# Varying a nanobody against a Thermaceae CARDB domain-containing protein

Our target was a CARDB domain-containing protein from Thermaceae, or possibly one domain of it: MRILHVCTGVMLMATSGLALQSPYHLKVLSWSCQLSPRDAWVRGTVRNIGDRPLQDVRASARVLGRGLRVATNSAPIRARILRPGETASFSVRVPTYFDSKRRCELGFRNPALIQIASLIPDPR

Our starting binder was a nanobody of 116 residues: EVQLVESGGGLVQPGRSLTLSCAASGFTIGDYFMGWYRQAPGKQRELVAAINGGDTVYADSVKGRFTISRDNAKNSIYLQMNSLRPEDTALYYCAALHVLEPKQYWGQGTQVTVSS

Let's begin with the site, numbering each chain sequentially, without an antibody scheme. The target's strands presented the arginines R58, R62 and R109, along with a polar stretch of T72, N73 and S74. A neighbouring loop supplied A112, L113 and Q115. The nanobody met this surface with its three binding loops, CDR1, CDR2 and CDR3, and with part of its framework.

Every structure and binding effect here was computed, and none was measured. Each design carried one mutation, chosen by a script and made on the best design so far, which I'll call the parent.

## 1. H to G at position 98

With H to G at position 98, in CDR3, predicted binding was far weaker than in the parent. The binder's H98 had made a backbone hydrogen bond to the target's R109, and the variant could not be placed reliably on the target. Glycine can make that same bond, so the trouble may have been its flexibility, which makes a loop harder to hold in shape. The starting design remained the parent.

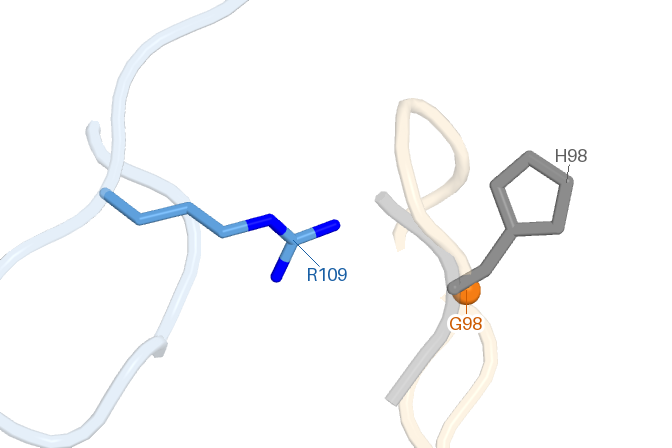
H to G at binder position 98 beside target R109, with the old side chain in gray, the new residue in orange and the target in blue. Throughout, dashed lines are the polar contacts of just the one model drawn; the description keeps to bonds found in a majority of the models.

## 2. P to T at position 102

Further along CDR3 came P to T at position 102, and predicted affinity increased. Both residues only grazed the target's Q115, so the contacts did not explain the gain. Proline restricts the backbone, and perhaps threonine let the loop settle more comfortably. This design became the parent.

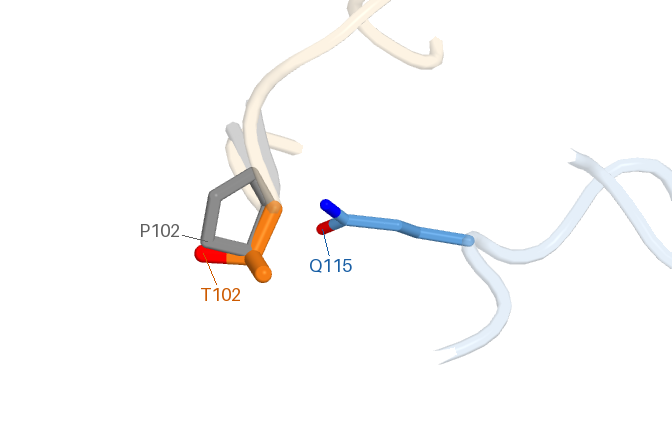
P to T at binder position 102, beside target Q115.

## 3. F to M at position 33

In CDR1, F to M at position 33 was predicted to be a strongly affinity-reducing change. The binder's F33 had rested against the target's S74 and L113, whereas methionine gave no dependable model of the complex. Both side chains are hydrophobic, but a flexible chain was probably a poor substitute for a flat, rigid ring. The parent kept F33.

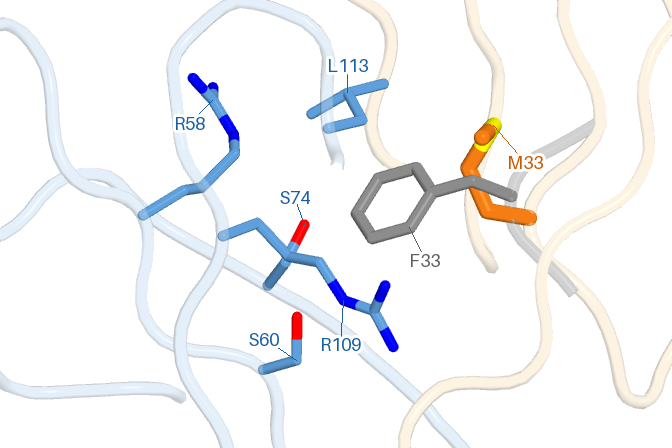
F to M at binder position 33, overlaid on the parent's pose, with target S60, S74, R109 and L113.

## 4. G to H at position 54

With G to H at position 54, in CDR2, the binder's modelled hold loosened sharply. Its G54 had hydrogen-bonded through the backbone to the target's N73, and with histidine the binding arrangement became uncertain. Where a backbone runs this close to the target, there may be too little room for a bulky ring. The mutation was dropped.

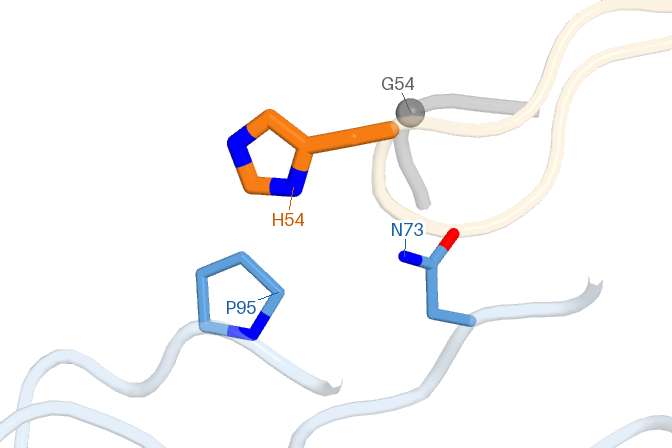
G to H at binder position 54, with target N73 and P95.

## 5. L to W at position 97

In the design with L to W at position 97, computed binding was much weaker than the parent's. This CDR3 leucine had lain against the target's L113, a simple pairing of hydrophobic side chains. Tryptophan yielded no trustworthy complex, plausibly because its much larger ring system crowded the target's loop. Leucine stayed.

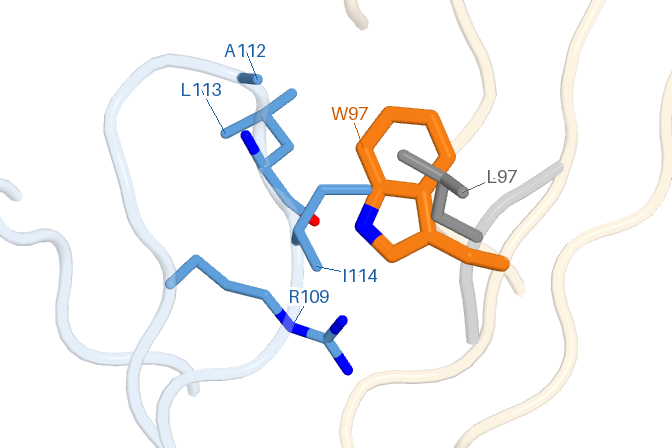
L to W at binder position 97, overlaid on the parent's pose, with target R109, A112, L113 and I114.

## 6. G to I at position 30

Back in CDR1, the binder received G to I at position 30, and predicted affinity rose. Before and after, the contact was a backbone hydrogen bond to the target's T72, so no new interaction accounted for the result. One possibility is that replacing a flexible glycine steadied the loop. I30 was carried forward alongside T102.

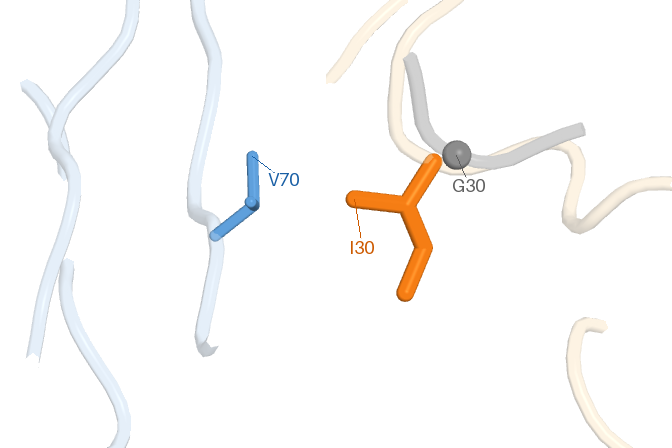
G to I at binder position 30, near target V70.

## 7. D to G at position 55

D to G at position 55, in CDR2, came out as a large reduction in predicted affinity. Consider what this aspartate had been doing: it formed a salt bridge with the target's R58, bonded through its backbone to N73, and both hydrogen-bonded to and leaned on S74. Glycine removed the side chain altogether, and no reliable binding geometry emerged. Lost charge and added flexibility could both have contributed. The parent was retained.

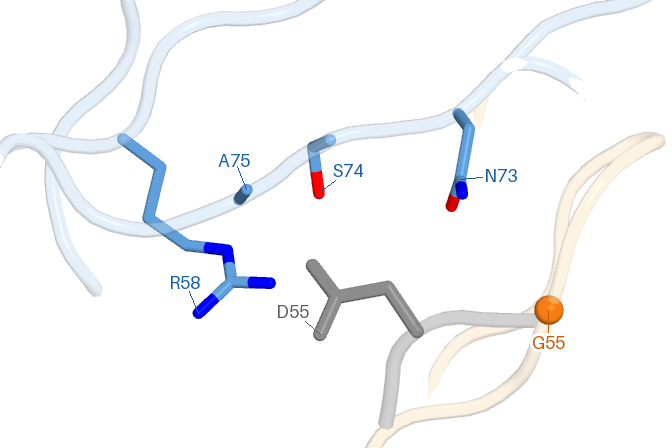
D to G at binder position 55, with target R58, N73, S74 and A75.

## 8. D to A at position 55

With D to A at position 55, the predicted grip on the target loosened greatly, and the parent stood. Again the complex could not be modelled with confidence. Alanine is less flexible than glycine, so flexibility alone seemed an unlikely explanation. What both lacked was a carboxylate to pair with the target's R58 and accept a hydrogen bond from its S74.

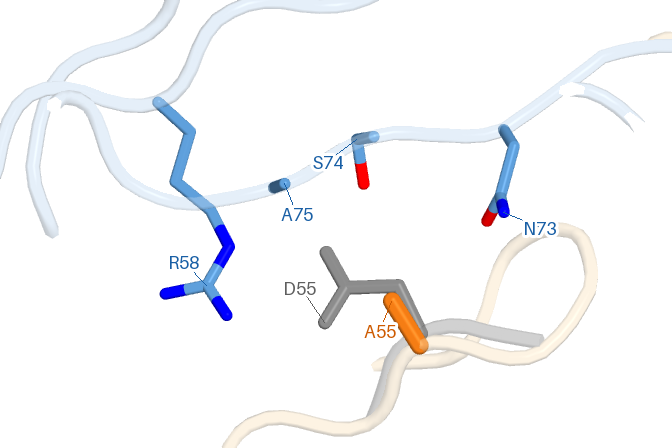
D to A at binder position 55, overlaid on the parent's pose, with target R58, N73, S74 and A75.

## 9. D to L at position 31

For D to L at position 31, in CDR1, the modelled association was far weaker than the parent's. The binder gave up a salt bridge with the target's R62, and the leucine lay against the target's V70 instead. That hydrophobic contact apparently could not repay the loss of a charge pair. D31 was kept.

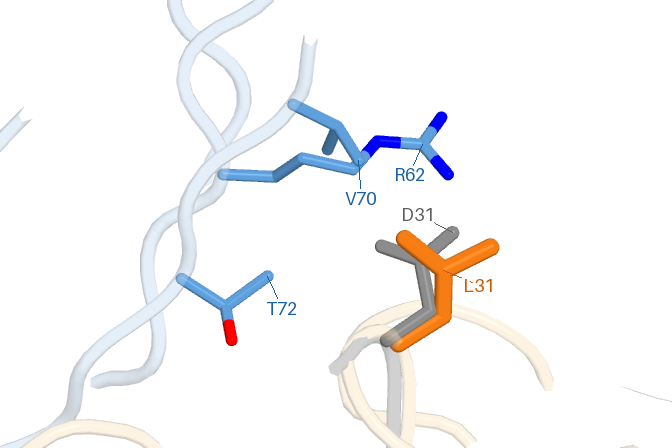
D to L at binder position 31, with target R62, V70 and T72.

## 10. G to S at position 54

Next came G to S at position 54, and computed affinity increased over the parent's. Serine preserved the backbone hydrogen bond to the target's N73 and added a side-chain bond to the same residue. Nearby, the binder's N52 gained packing against the target's N73 and a hydrogen bond to its S74. A small hydroxyl-bearing side chain seemed to fit where histidine had not, reinforcing the polar network around it. S54 joined I30 and T102 in the parent.

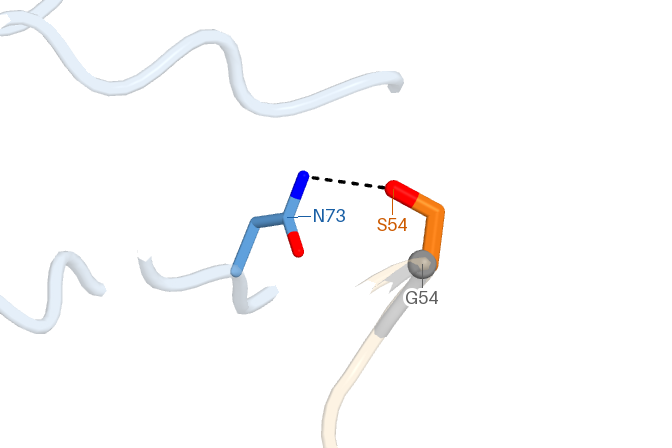
G to S at binder position 54, beside target N73.

## 11. D to S at position 55

D to S at position 55 was, by prediction, a heavily affinity-reducing mutation. Serine retained the backbone bond to the target's N73 and hydrogen-bonded to the backbone of S74, but the salt bridge to R58 and the packing on S74 disappeared. Over in CDR3, the binder's E101 also lost a backbone bond to the target's R109. Polarity without charge appeared to be insufficient, and aspartate stayed.

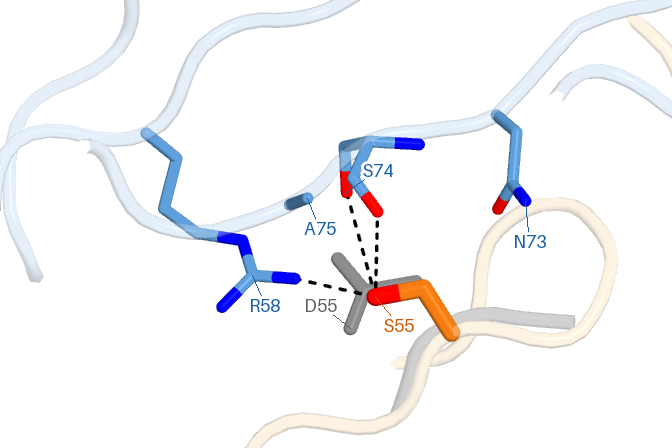
D to S at binder position 55, with target R58, N73, S74 and A75.

## 12. N to Q at position 52

With N to Q at position 52, in CDR2, the computed hold became much looser. Asparagine had hydrogen-bonded to the target's T72 and S74 while resting against N73. Glutamine kept all of that, packed against T72 as well, and added bonds to the target's S60 and the backbone of N73.

So the contacts did not explain the loss, and a busier interface was no guarantee of a better prediction. Perhaps fitting in the longer side chain strained the loop. The parent kept N52.

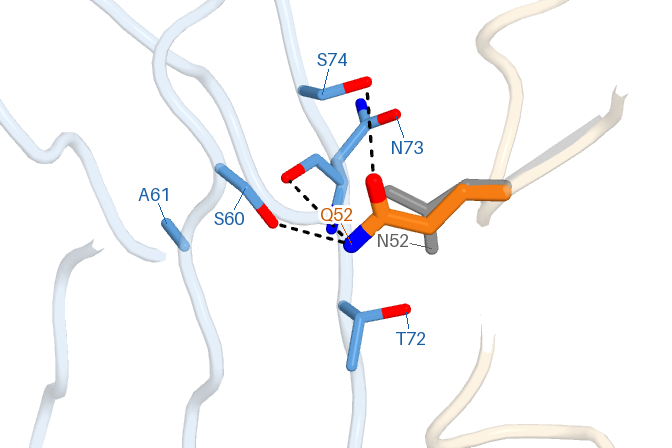
N to Q at binder position 52, with target S60, T72, N73 and S74.

## 13. D to M at position 55

In the design with D to M at position 55, binding was expected to be far weaker than in the parent. The variant had no convincing placement on the target. Methionine can lie along the hydrocarbon stem of an arginine, but it presumably could not replace aspartate's charge pairing with the target's R58 or its hydrogen bond to S74. It was set aside.

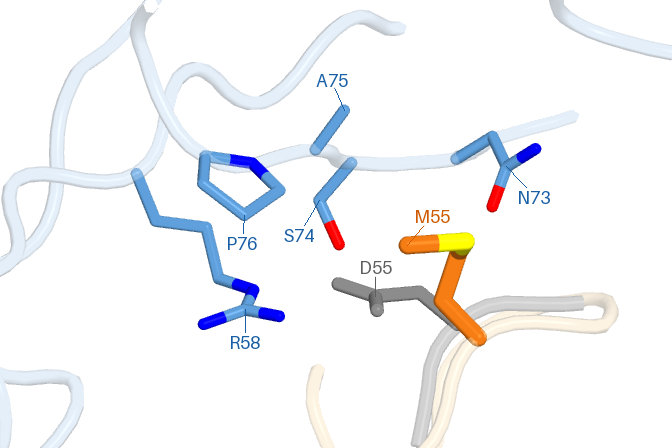
D to M at binder position 55, overlaid on the parent's pose, with target R58, N73, S74 and P76.

## 14. L to N at position 100

In CDR3, the binder took L to N at position 100, and predicted affinity fell steeply. Leucine had nestled against the target's R62, E105 and L106, with a backbone hydrogen bond to Q115. Notice that even charged residues offer nonpolar surface along their side chains. Asparagine, similar in size but polar, probably suited that surface poorly, though its complex was too uncertain to read. L100 remained.

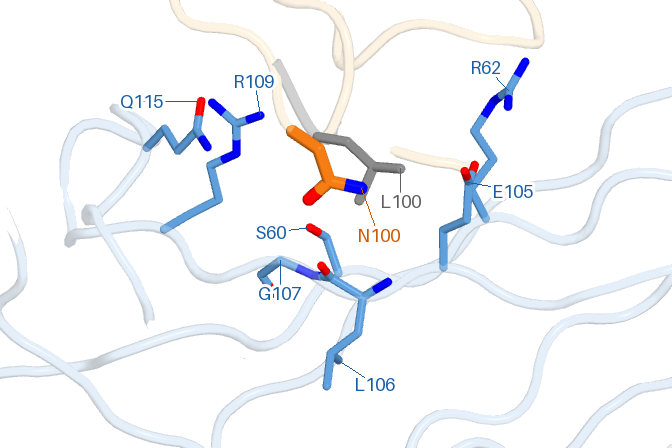
L to N at binder position 100, overlaid on the parent's pose, with target R62, E105, L106 and Q115.

## 15. I to L at position 30

I to L at position 30 was predicted to be roughly affinity-neutral. In the current parent, I30 touched the target's V70 as well as making its backbone bond to T72. Leucine kept the bond and lost the packing, which suggested that the V70 contact mattered little. This fitted the idea that either residue steadied the loop better than glycine. With no clear gain, I30 stayed.

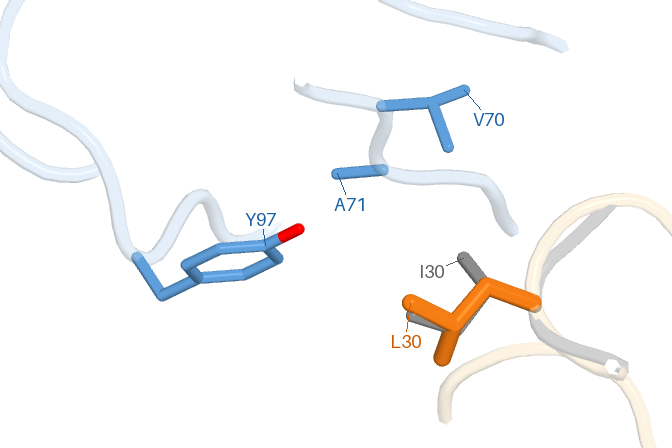
I to L at binder position 30, with target V70, A71 and Y97.

## 16. E to T at position 101

With E to T at position 101, in CDR3, the modelled grip slackened drastically. The binder's E101 had made a backbone hydrogen bond to the target's R109, and the variant's position on the target was unresolved. A backbone contact alone did not explain a side-chain preference. Threonine's branching may have altered the loop, or the negative charge may have helped near the target's arginines. The parent was unchanged.

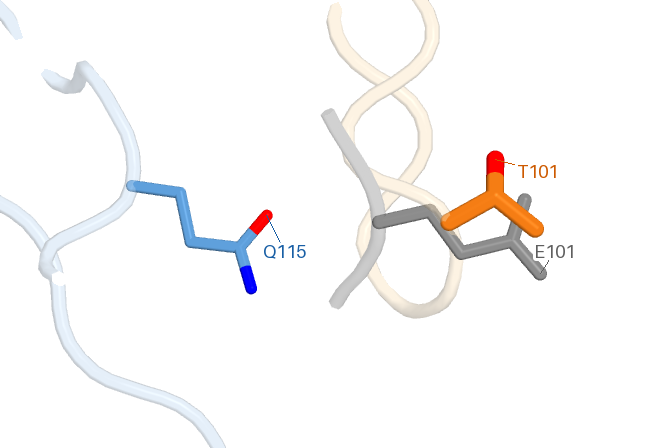
E to T at binder position 101, overlaid on the parent's pose, with target Q115.

## 17. D to Y at position 55

For D to Y at position 55, predicted binding was much weaker than the parent's, and the mutation was discarded. No reliable complex was obtained. Tyrosine offers a hydroxyl, but on a large, uncharged ring. Small, polar, hydrophobic and aromatic replacements had now all fared badly, pointing to a need for the carboxylate beside the target's R58 and S74.

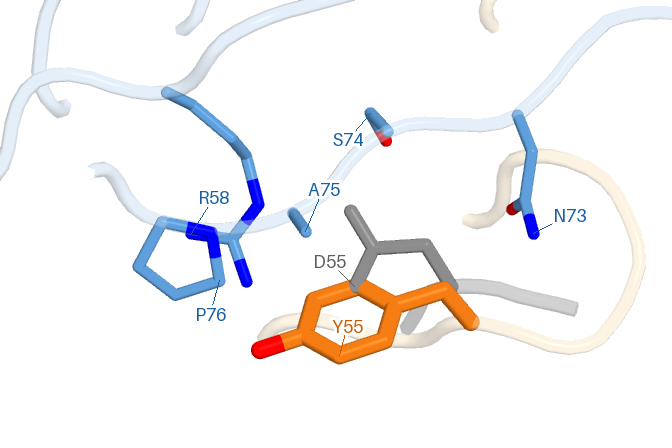
D to Y at binder position 55, overlaid on the parent's pose, with target R58, N73, S74 and P76.

## 18. F to V at position 33

The binder then received F to V at position 33, and computed affinity dropped far below the parent's. By this stage, the phenylalanine sat against the target's S60, S74, R109 and L113. Valine left the binding mode in doubt and was probably too short to span that patch. Together with methionine, it suggested that shape and reach mattered beyond hydrophobicity. F33 was retained.

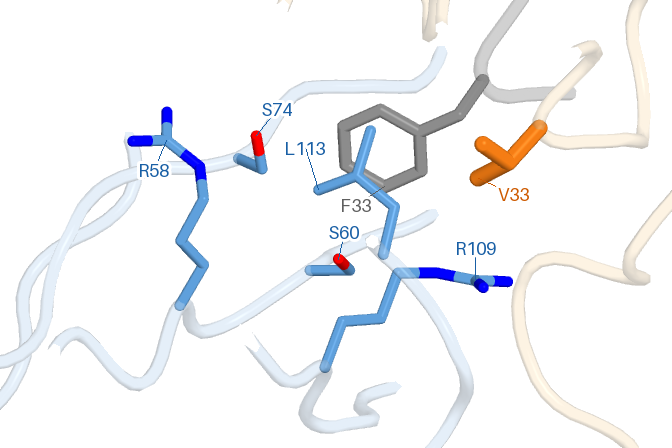
F to V at binder position 33, with target S60, S74, R109 and L113.

## 19. D to Y at position 31

D to Y at position 31 was modelled as a severely affinity-reducing change. Like leucine, tyrosine exchanged the salt bridge with the target's R62 for contact with its V70. The binder's V99 also stopped packing against R62. Two quite different side chains had made the same trade with the same result, which implicated the missing charge. The parent kept D31.

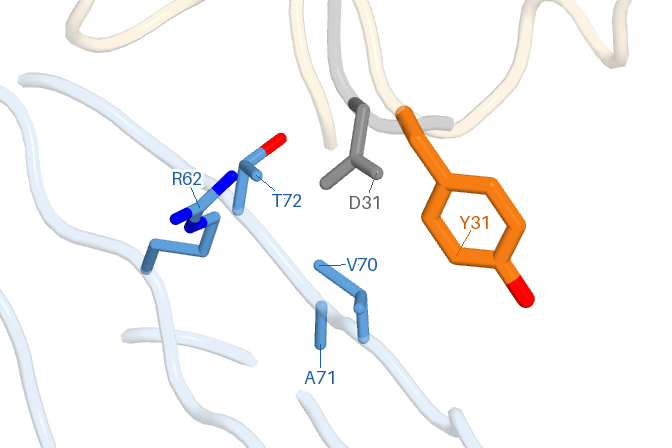
D to Y at binder position 31, with target R62, V70, A71 and T72.

## The best design and what this target wants

The best of the series was design 10: EVQLVESGGGLVQPGRSLTLSCAASGFTIIDYFMGWYRQAPGKQRELVAAINGSDTVYADSVKGRFTISRDNAKNSIYLQMNSLRPEDTALYYCAALHVLETKQYWGQGTQVTVSS

It combined G to I at position 30, G to S at position 54 and P to T at position 102, one mutation in each CDR. Its predicted binding was far better than that of the start, and its interface was modelled with confidence. In that model, the binder's T102 also made a backbone hydrogen bond to the target's Q115.

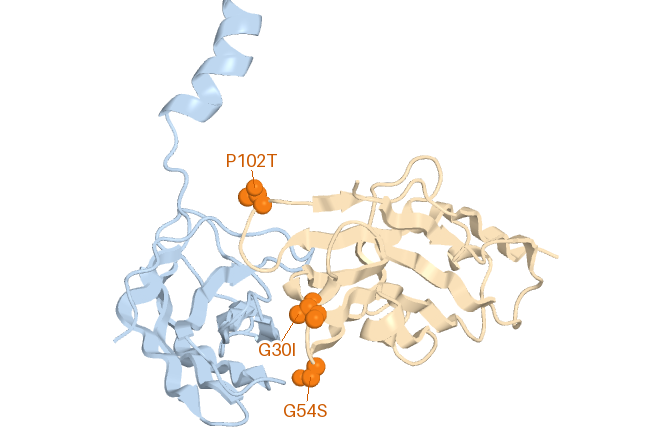
The whole final complex, with the target in pale blue, the binder in pale orange and the side chains that differ from the start as orange spheres.

So what did this target want from a binder? The predictions favored negative charge facing its arginines, with binder D31 opposite target R62 and binder D55 opposite target R58. They also favored well-fitted hydrophobic side chains: an aromatic ring at binder position 33, leucine at 100 against the target's R62, E105 and L106, and leucine over tryptophan at binder position 97.

Along the target's polar stretch from T72 to S74, they favored the binder's compact hydrogen-bonding residues N52 and S54. In CDR3, they favored keeping H98 and E101, whose backbones bonded to the target's R109, and using threonine over proline at 102. Binder position 30 accepted isoleucine or leucine about equally. The framework's Y37 and L47 met the target's loop but were never varied.

On these predictions, the things to avoid were neutralizing either aspartate, replacing the ring at 33 with an aliphatic chain, making 100 polar, and putting too much bulk at 52, 54 or 97, even when a longer side chain offered extra contacts.